Substitutions in a minibinder against a heptose bisphosphate phosphatase

The starting design was a 74-residue minibinder that laid a helix and part of its sheet against D-glycero-alpha-D-manno-heptose-1,7-bisphosphate 7-phosphatase. All structures and effects on binding described here were computational predictions, not measurements.

Target sequence: MNKVLFLDRDGVINYDYGYVYKTNDLVFIKGIVNLIKKAKDYNYKVICITNQSGIARGLYSESDVHHFMKHLNDKLYDLIGTRLDKYYFCPHHPHIRLNHYGKKCICRKPSPGLFYKACSEFDINTAESICVGDKITDLISAEAIKINRLYLYSPNDNINLPKKYKLINSFDHVVLSN

Starting design: MVYRYRLRKSEGGILDAEVRVNDDGSFDLTAHFSASYDGEEIEYDQSFYFDVPFDEDAEDFVLQLLQELADDDR

Computed backbone of the complex, before any changes:
Amino acid sequence: MNKVLFLDRDGVINYDYGYVYKTNDLVFIKGIVNLIKKAKDYNYKVICITNQSGIARGLYSESDVHHFMKHLNDKLYDLIGTRLDKYYFCPHHPHIRLNHYGKKCICRKPSPGLFYKACSEFDINTAESICVGDKITDLISAEAIKINRLYLYSPNDNINLPKKYKLINSFDHVVLSN
Amino acid sequence: MVYRYRLRKSEGGILDAEVRVNDDGSFDLTAHFSASYDGEEIEYDQSFYFDVPFDEDAEDFVLQLLQELADDDR
Repeated sequence: MNKVLFLDRDGVINYDYGYVYKTNDLVFIKGIVNLIKKAKDYNYKVICITNQSGIARGLYSESDVHHFMKHLNDKLYDLIGTRLDKYYFCPHHPHIRLNHYGKKCICRKPSPGLFYKACSEFDINTAESICVGDKITDLISAEAIKINRLYLYSPNDNINLPKKYKLINSFDHVVLSN
Repeated sequence: MVYRYRLRKSEGGILDAEVRVNDDGSFDLTAHFSASYDGEEIEYDQSFYFDVPFDEDAEDFVLQLLQELADDDR
């Protein structure tokens, strides 16, 4: 069974400037590249799960997301010799009515559909797996598949959280096993 | 006990939420979105269960979650 580090994209891997899709806008958040490297050294799979409602909003396409993620992985490889093991994205929005992505779905976080999809494609040890998000909705979706190690990355804000969630202001505070 | 909240979504519509505190100290949160776009009525619900006491810290957490649902920017 695989240990997995689940990461949100915007606000965790890259700085979130709002509907980020252009490769020139990729800026890694301080500490995330080191966390990914350490996770891979400790035999974690690293999987990105992201909401991309910009697609439903007509701001960019699925192809734009794939192009951005290829660039992101190429940059990771240049920096630390490794890539994300997988990424999943939800292109939908429940109430935008611009295109066929404007629909209710099970993959938009906090719905756990993409986490279930990752479980169907990887043999995941959820008890030893971790989720790092910058939104409470990220943590709720991961918790639905029984991930107990749930981190909210919030470098600029104090947020009161139930004790089962860990508030962090640095990725150095993510505890990895072995 | 029941607590109610209302938020306006930044791009239109209303998010109405209710916290219901259960006998065992846990609570349920329901969030109801409603809007009208070009004469089309759009409604949907989301439900959450939290196995923690509903105190001031839990209310701050719920308000943050509701703000995330209302901002809807991802």

Binder F48, F50, F61 and L65 covered a hydrophobic patch around target I136 and I140, while binder E68 hydrogen-bonded to the backbone of target I136 and T137. The binder's strands met the target loop from P94 to R97, and its helix reached another around target N160. Its terminal R74 formed salt bridges with target D8, D16 and D134.

The first candidate, D57A with D60S, was a predicted gain for binding. Both helix aspartates had hydrogen-bonded to target N160. A57 gave up its bond but extended its packing to target L161 and P162, while S60 bonded to the N160 backbone. Smaller, neutral side chains may have let the helix settle better, though neither was tested alone. This became the reference, the design on which further substitutions were made and judged.

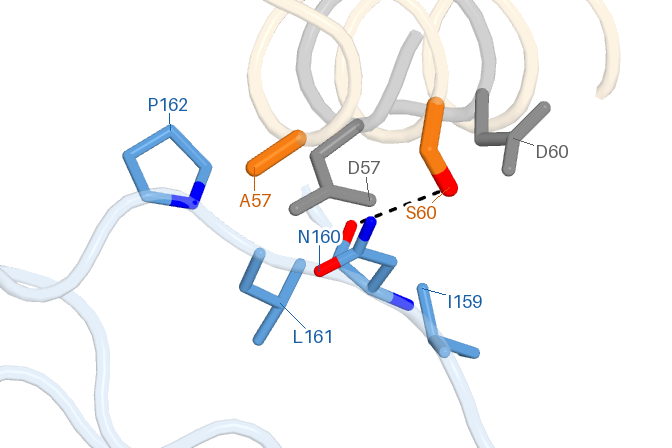
D57A and D60S beside target N160, L161 and P162, with old side chains gray, new ones orange and target residues blue. Each close-up shows one of several predicted models, with close polar atoms joined by dashes; the text goes by what most predictions agree on, which may be fewer bonds.

Against that reference, Q46I with F61Y was predicted to be far worse. Strand residue Q46 had only grazed target P110, whereas F61 had nestled against target I136, L161, P162 and Y165. The candidate could not be placed reliably, so there were no new contacts to explain the loss.

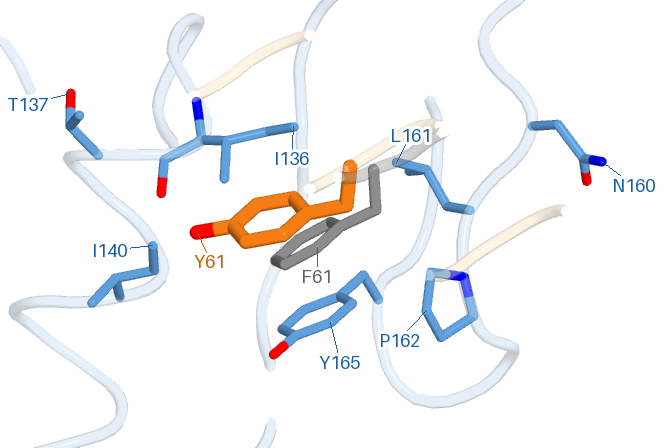
F61Y, with the variant laid onto the earlier design's pose, near target I136, L161, P162 and Y165.

Combining E40W and F61W gave a large loss in predicted affinity. On the strand, W40 replaced a salt bridge to target R97 with packing alone. W61 lay against target N160 through P162, without the phenylalanine's contacts to I136 and Y165. Either change could have been costly.

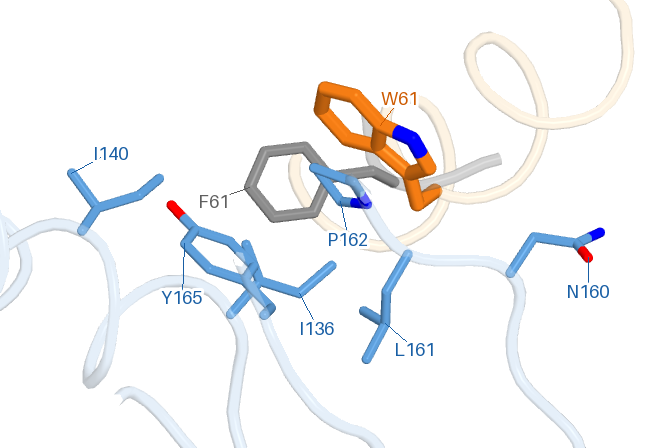
F61W among target I136, N160, L161, P162 and Y165.

E68F was a large loss for modelled binding. The helix glutamate had accepted hydrogen bonds from the target backbone at I136 and T137, and from the T137 side chain. Phenylalanine instead rested against target K109, P110 and T137. Ring packing apparently could not replace that polar anchor, and binder E11 and S60 lost contacts too.

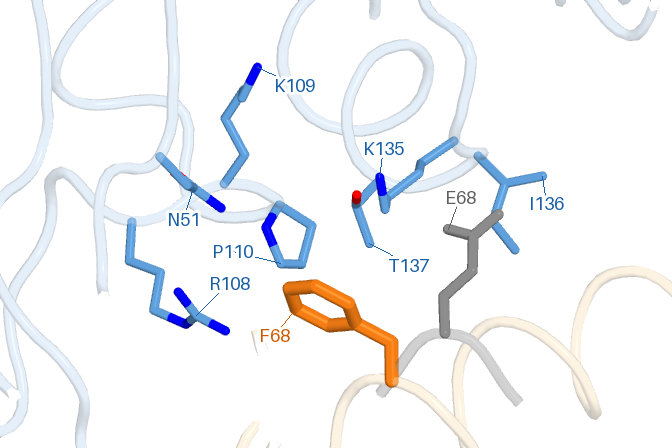
E68F near target K109, P110, I136 and T137.

Compared with the reference, Y44E was predicted to bind better. This strand position kept its contact with target P94 and its hydrogen bond to H95, while ceasing to pack against the histidine. A carboxylate may have suited the basic surroundings, though the contacts offered no clear explanation. E44 was carried forward.

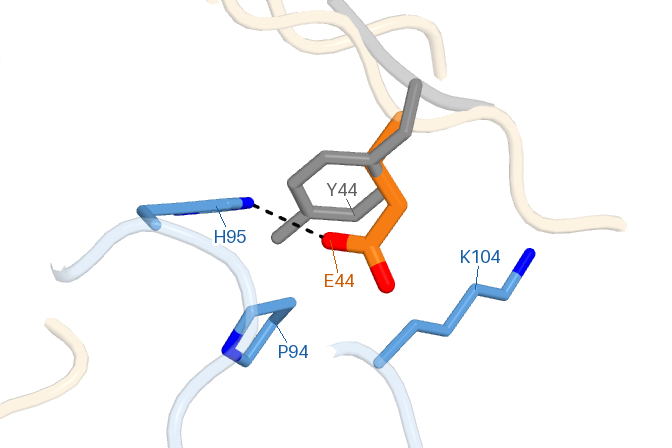
Y44E beside target P94, H95 and K104.

F61Y on its own lowered predicted affinity. Tyrosine retained the phenylalanine's packing partners and added a hydrogen bond to target Y165. Plausibly, that bond did not repay the cost of taking a hydroxyl out of water and into a largely hydrophobic site.

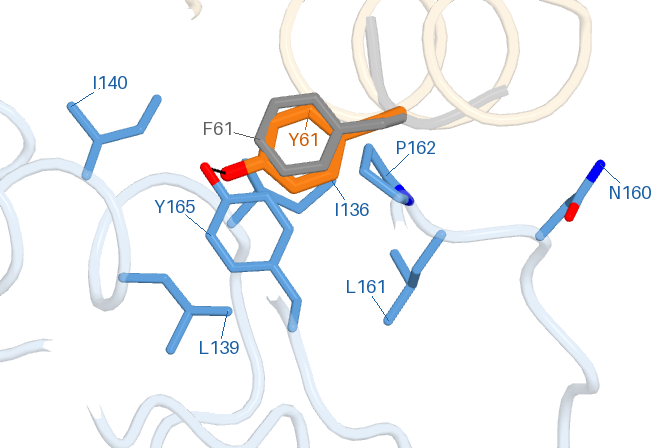
F61Y among target I136, L161, P162 and Y165.

S60T with R74E was a large computed loss for binding. T60 lost the serine's bond to the target N160 backbone. E74 only brushed target G18 and Y19, leaving the aspartates that had paired with the arginine. Charge repulsion seemed the likeliest cause, although the pairing left each substitution's share unresolved.

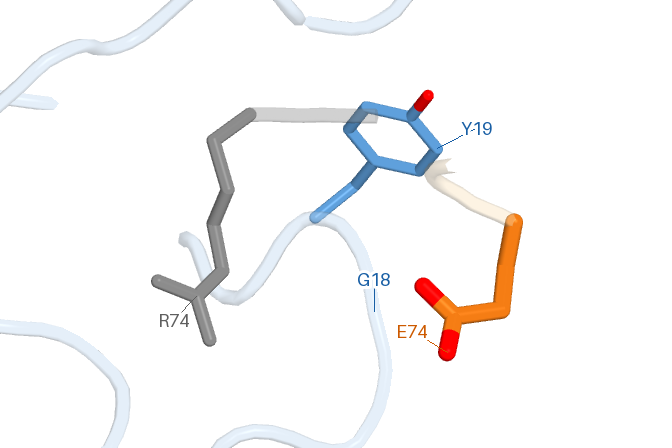
R74E near target G18 and Y19, with the old binder laid onto the new pose.

Set against the reference, E44D was predicted to be equivalent. The shorter acid kept the hydrogen bond to target H95, shifted its packing from P94 to H95 and formed a salt bridge with target K104. Either acid seemed to fit, and E44 stayed.

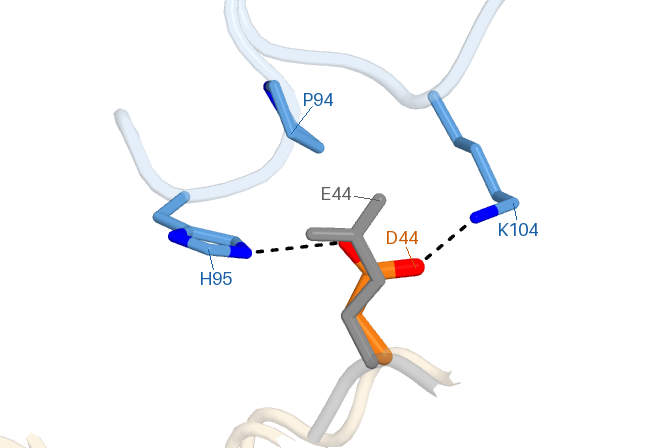
E44D beside target P94, H95 and K104.

The candidate carrying E44F and V52I showed a drop in predicted affinity. F44 lay against target P94 and H95 but could not make the glutamate's hydrogen bond. In the binder's loop, I52 kept the valine's contact with target P162 and lost the one with K164. Both sites thus gave something up.

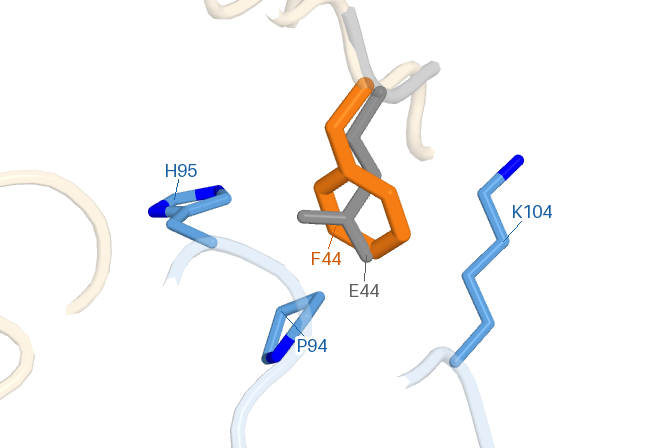
E44F beside target P94, H95 and K104.

F33I with V52F was a gain for predicted binding. Strand residue 33 still touched target H95, while F52 added target Y165 to the valine's partners, P162 and K164. Elsewhere, binder Y37 gained packing against target I96, R97 and L98. Broader coverage of either loop could have helped, and both substitutions entered the reference.

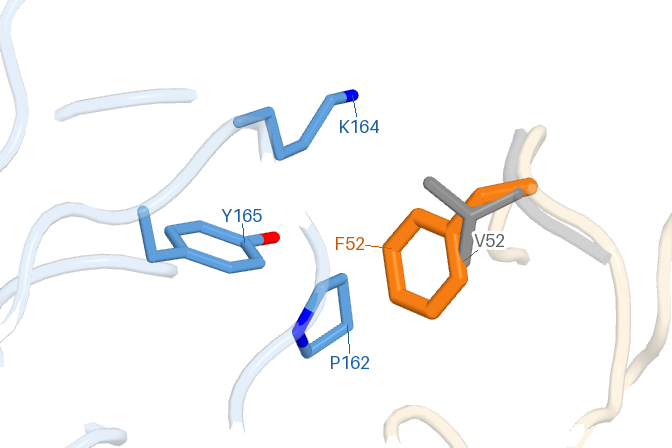
V52F beside target P162, K164 and Y165.

Relative to this new reference, I42V with E44Y was computed to bind about equally. V42 preserved the strand's packing against target H95 and R97. Y44 leaned on target P94 and K104, losing the H95 hydrogen bond and a K104 salt bridge that E44 had by then acquired. An acid was evidently dispensable in this setting, but neither substitution was kept.

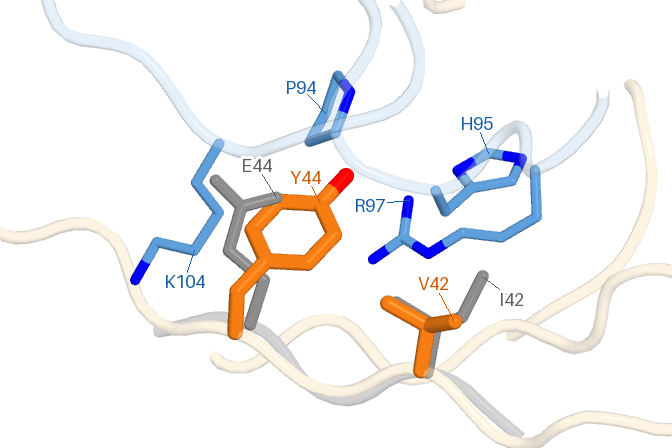
E44Y and I42V near target P94, H95, R97 and K104.

E44D, tried in this background, left predicted affinity about level. Packing again moved from target P94 to H95, while the hydrogen bond and the K104 salt bridge survived, so side-chain length seemed to matter little. The reference kept its glutamate.

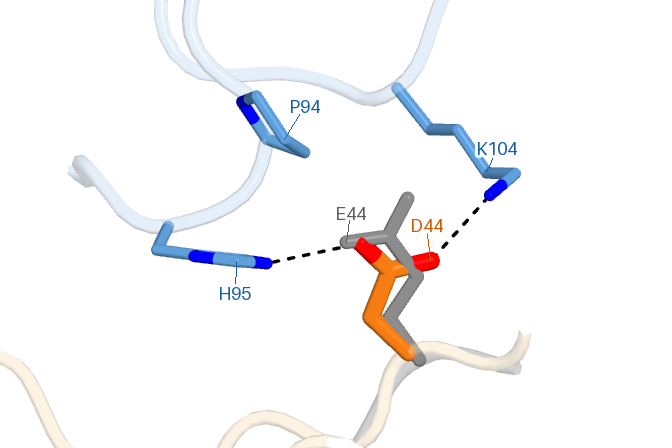
E44D with target P94, H95 and K104.

I33N with L65K was a large predicted loss for binding. I33 had contacted target H95, and helix residue L65 had covered target I136 and I140. No dependable pose emerged. Putting a charge against those isoleucines was a plausible cause, but it could not be separated from the polar substitution at binder position 33.

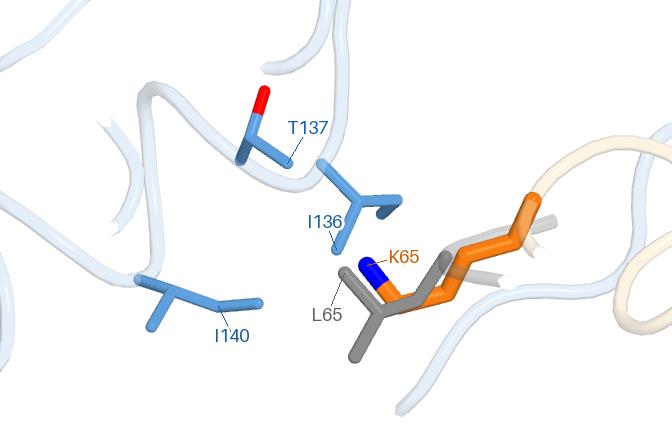
L65K near target I136, T137 and I140.

Next to the reference, A57Y was predicted to be comparable. Tyrosine kept the alanine's contacts with target N160 and L161 but not P162. The position apparently had room for a ring, so small size was no requirement there. A57 remained.

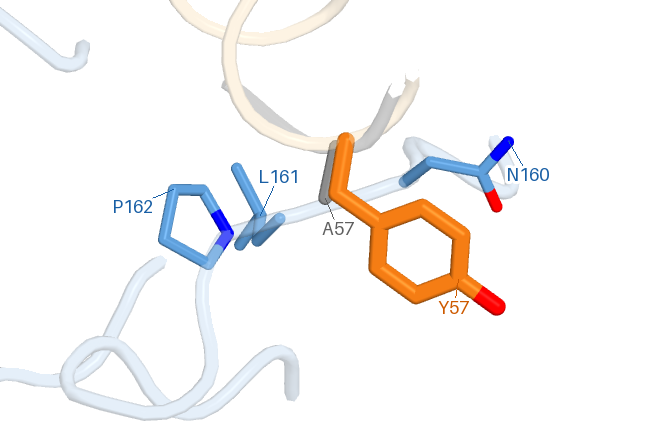
A57Y beside target N160, L161 and P162.

The E11D candidate gave roughly unchanged predicted affinity. Shortening this loop residue removed its salt bridge to target R57 and left it without a lasting partner. Binder D72 picked up a bridge to the same arginine, perhaps compensating. E11 was retained.

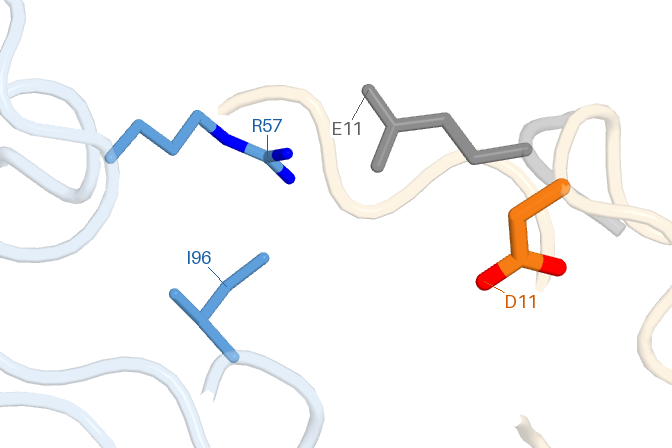
E11D near target R57 and I96.

E44Q with F52M was a loss for modelled binding. Q44 held on to target P94 and H95 but lacked the charge to bridge to K104. M52 touched only target P162, surrendering K164 and Y165. The lost ring packing may have mattered more, since other candidates had shed the K104 bridge without penalty, but neither change was isolated.

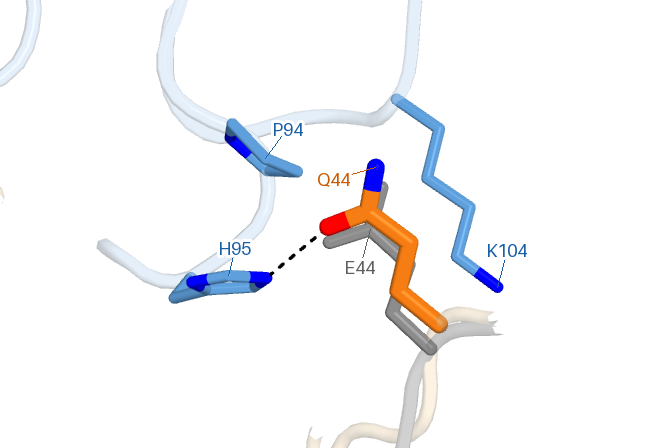
E44Q beside target P94, H95 and K104.

The best design overall carried F33I, Y44E, V52F, D57A and D60S, and was predicted to bind far better than the start.

Final design: MVYRYRLRKSEGGILDAEVRVNDDGSFDLTAHISASYDGEEIEEDQSFYFDFPFDEAAESFVLQLLQELADDDR

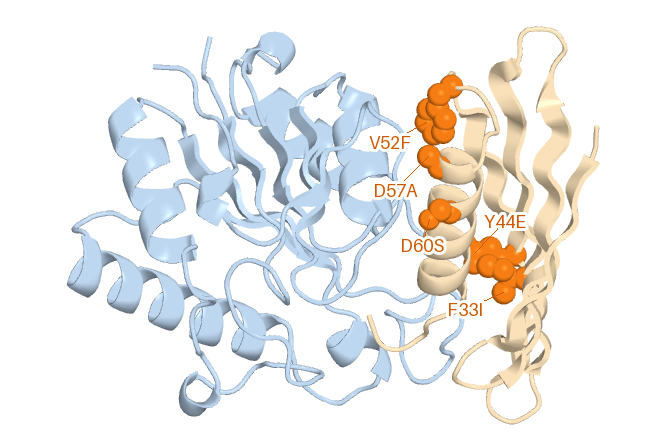
The whole final complex, with the target pale blue, the binder pale orange and side chains that differ from the start as orange spheres.

Taken together, the predictions favored a hydrophobic center, with binder F48, F50, F61 and L65 over the target's I136 and I140 patch. Around it, they favored glutamate at binder position 68 to engage the target backbone and arginine at 74 to meet the aspartate cluster. Paired substitutions supported phenylalanine at 52 and neutral residues at 57 and 60, facing the target loop from N160 to Y165. Along the target's H95 loop, an acid was a dependable choice at binder position 44, alongside packing from I33, Y37 and I42 and a salt bridge from E40. Binder positions 11, 42 and 57 tolerated some variation.

The predictions argued against a hydroxyl on binder F61 or a phenylalanine in place of E68. With less certainty, because each came with a second substitution, they also disfavored tryptophan at 61, lysine at 65 and an acid at 74.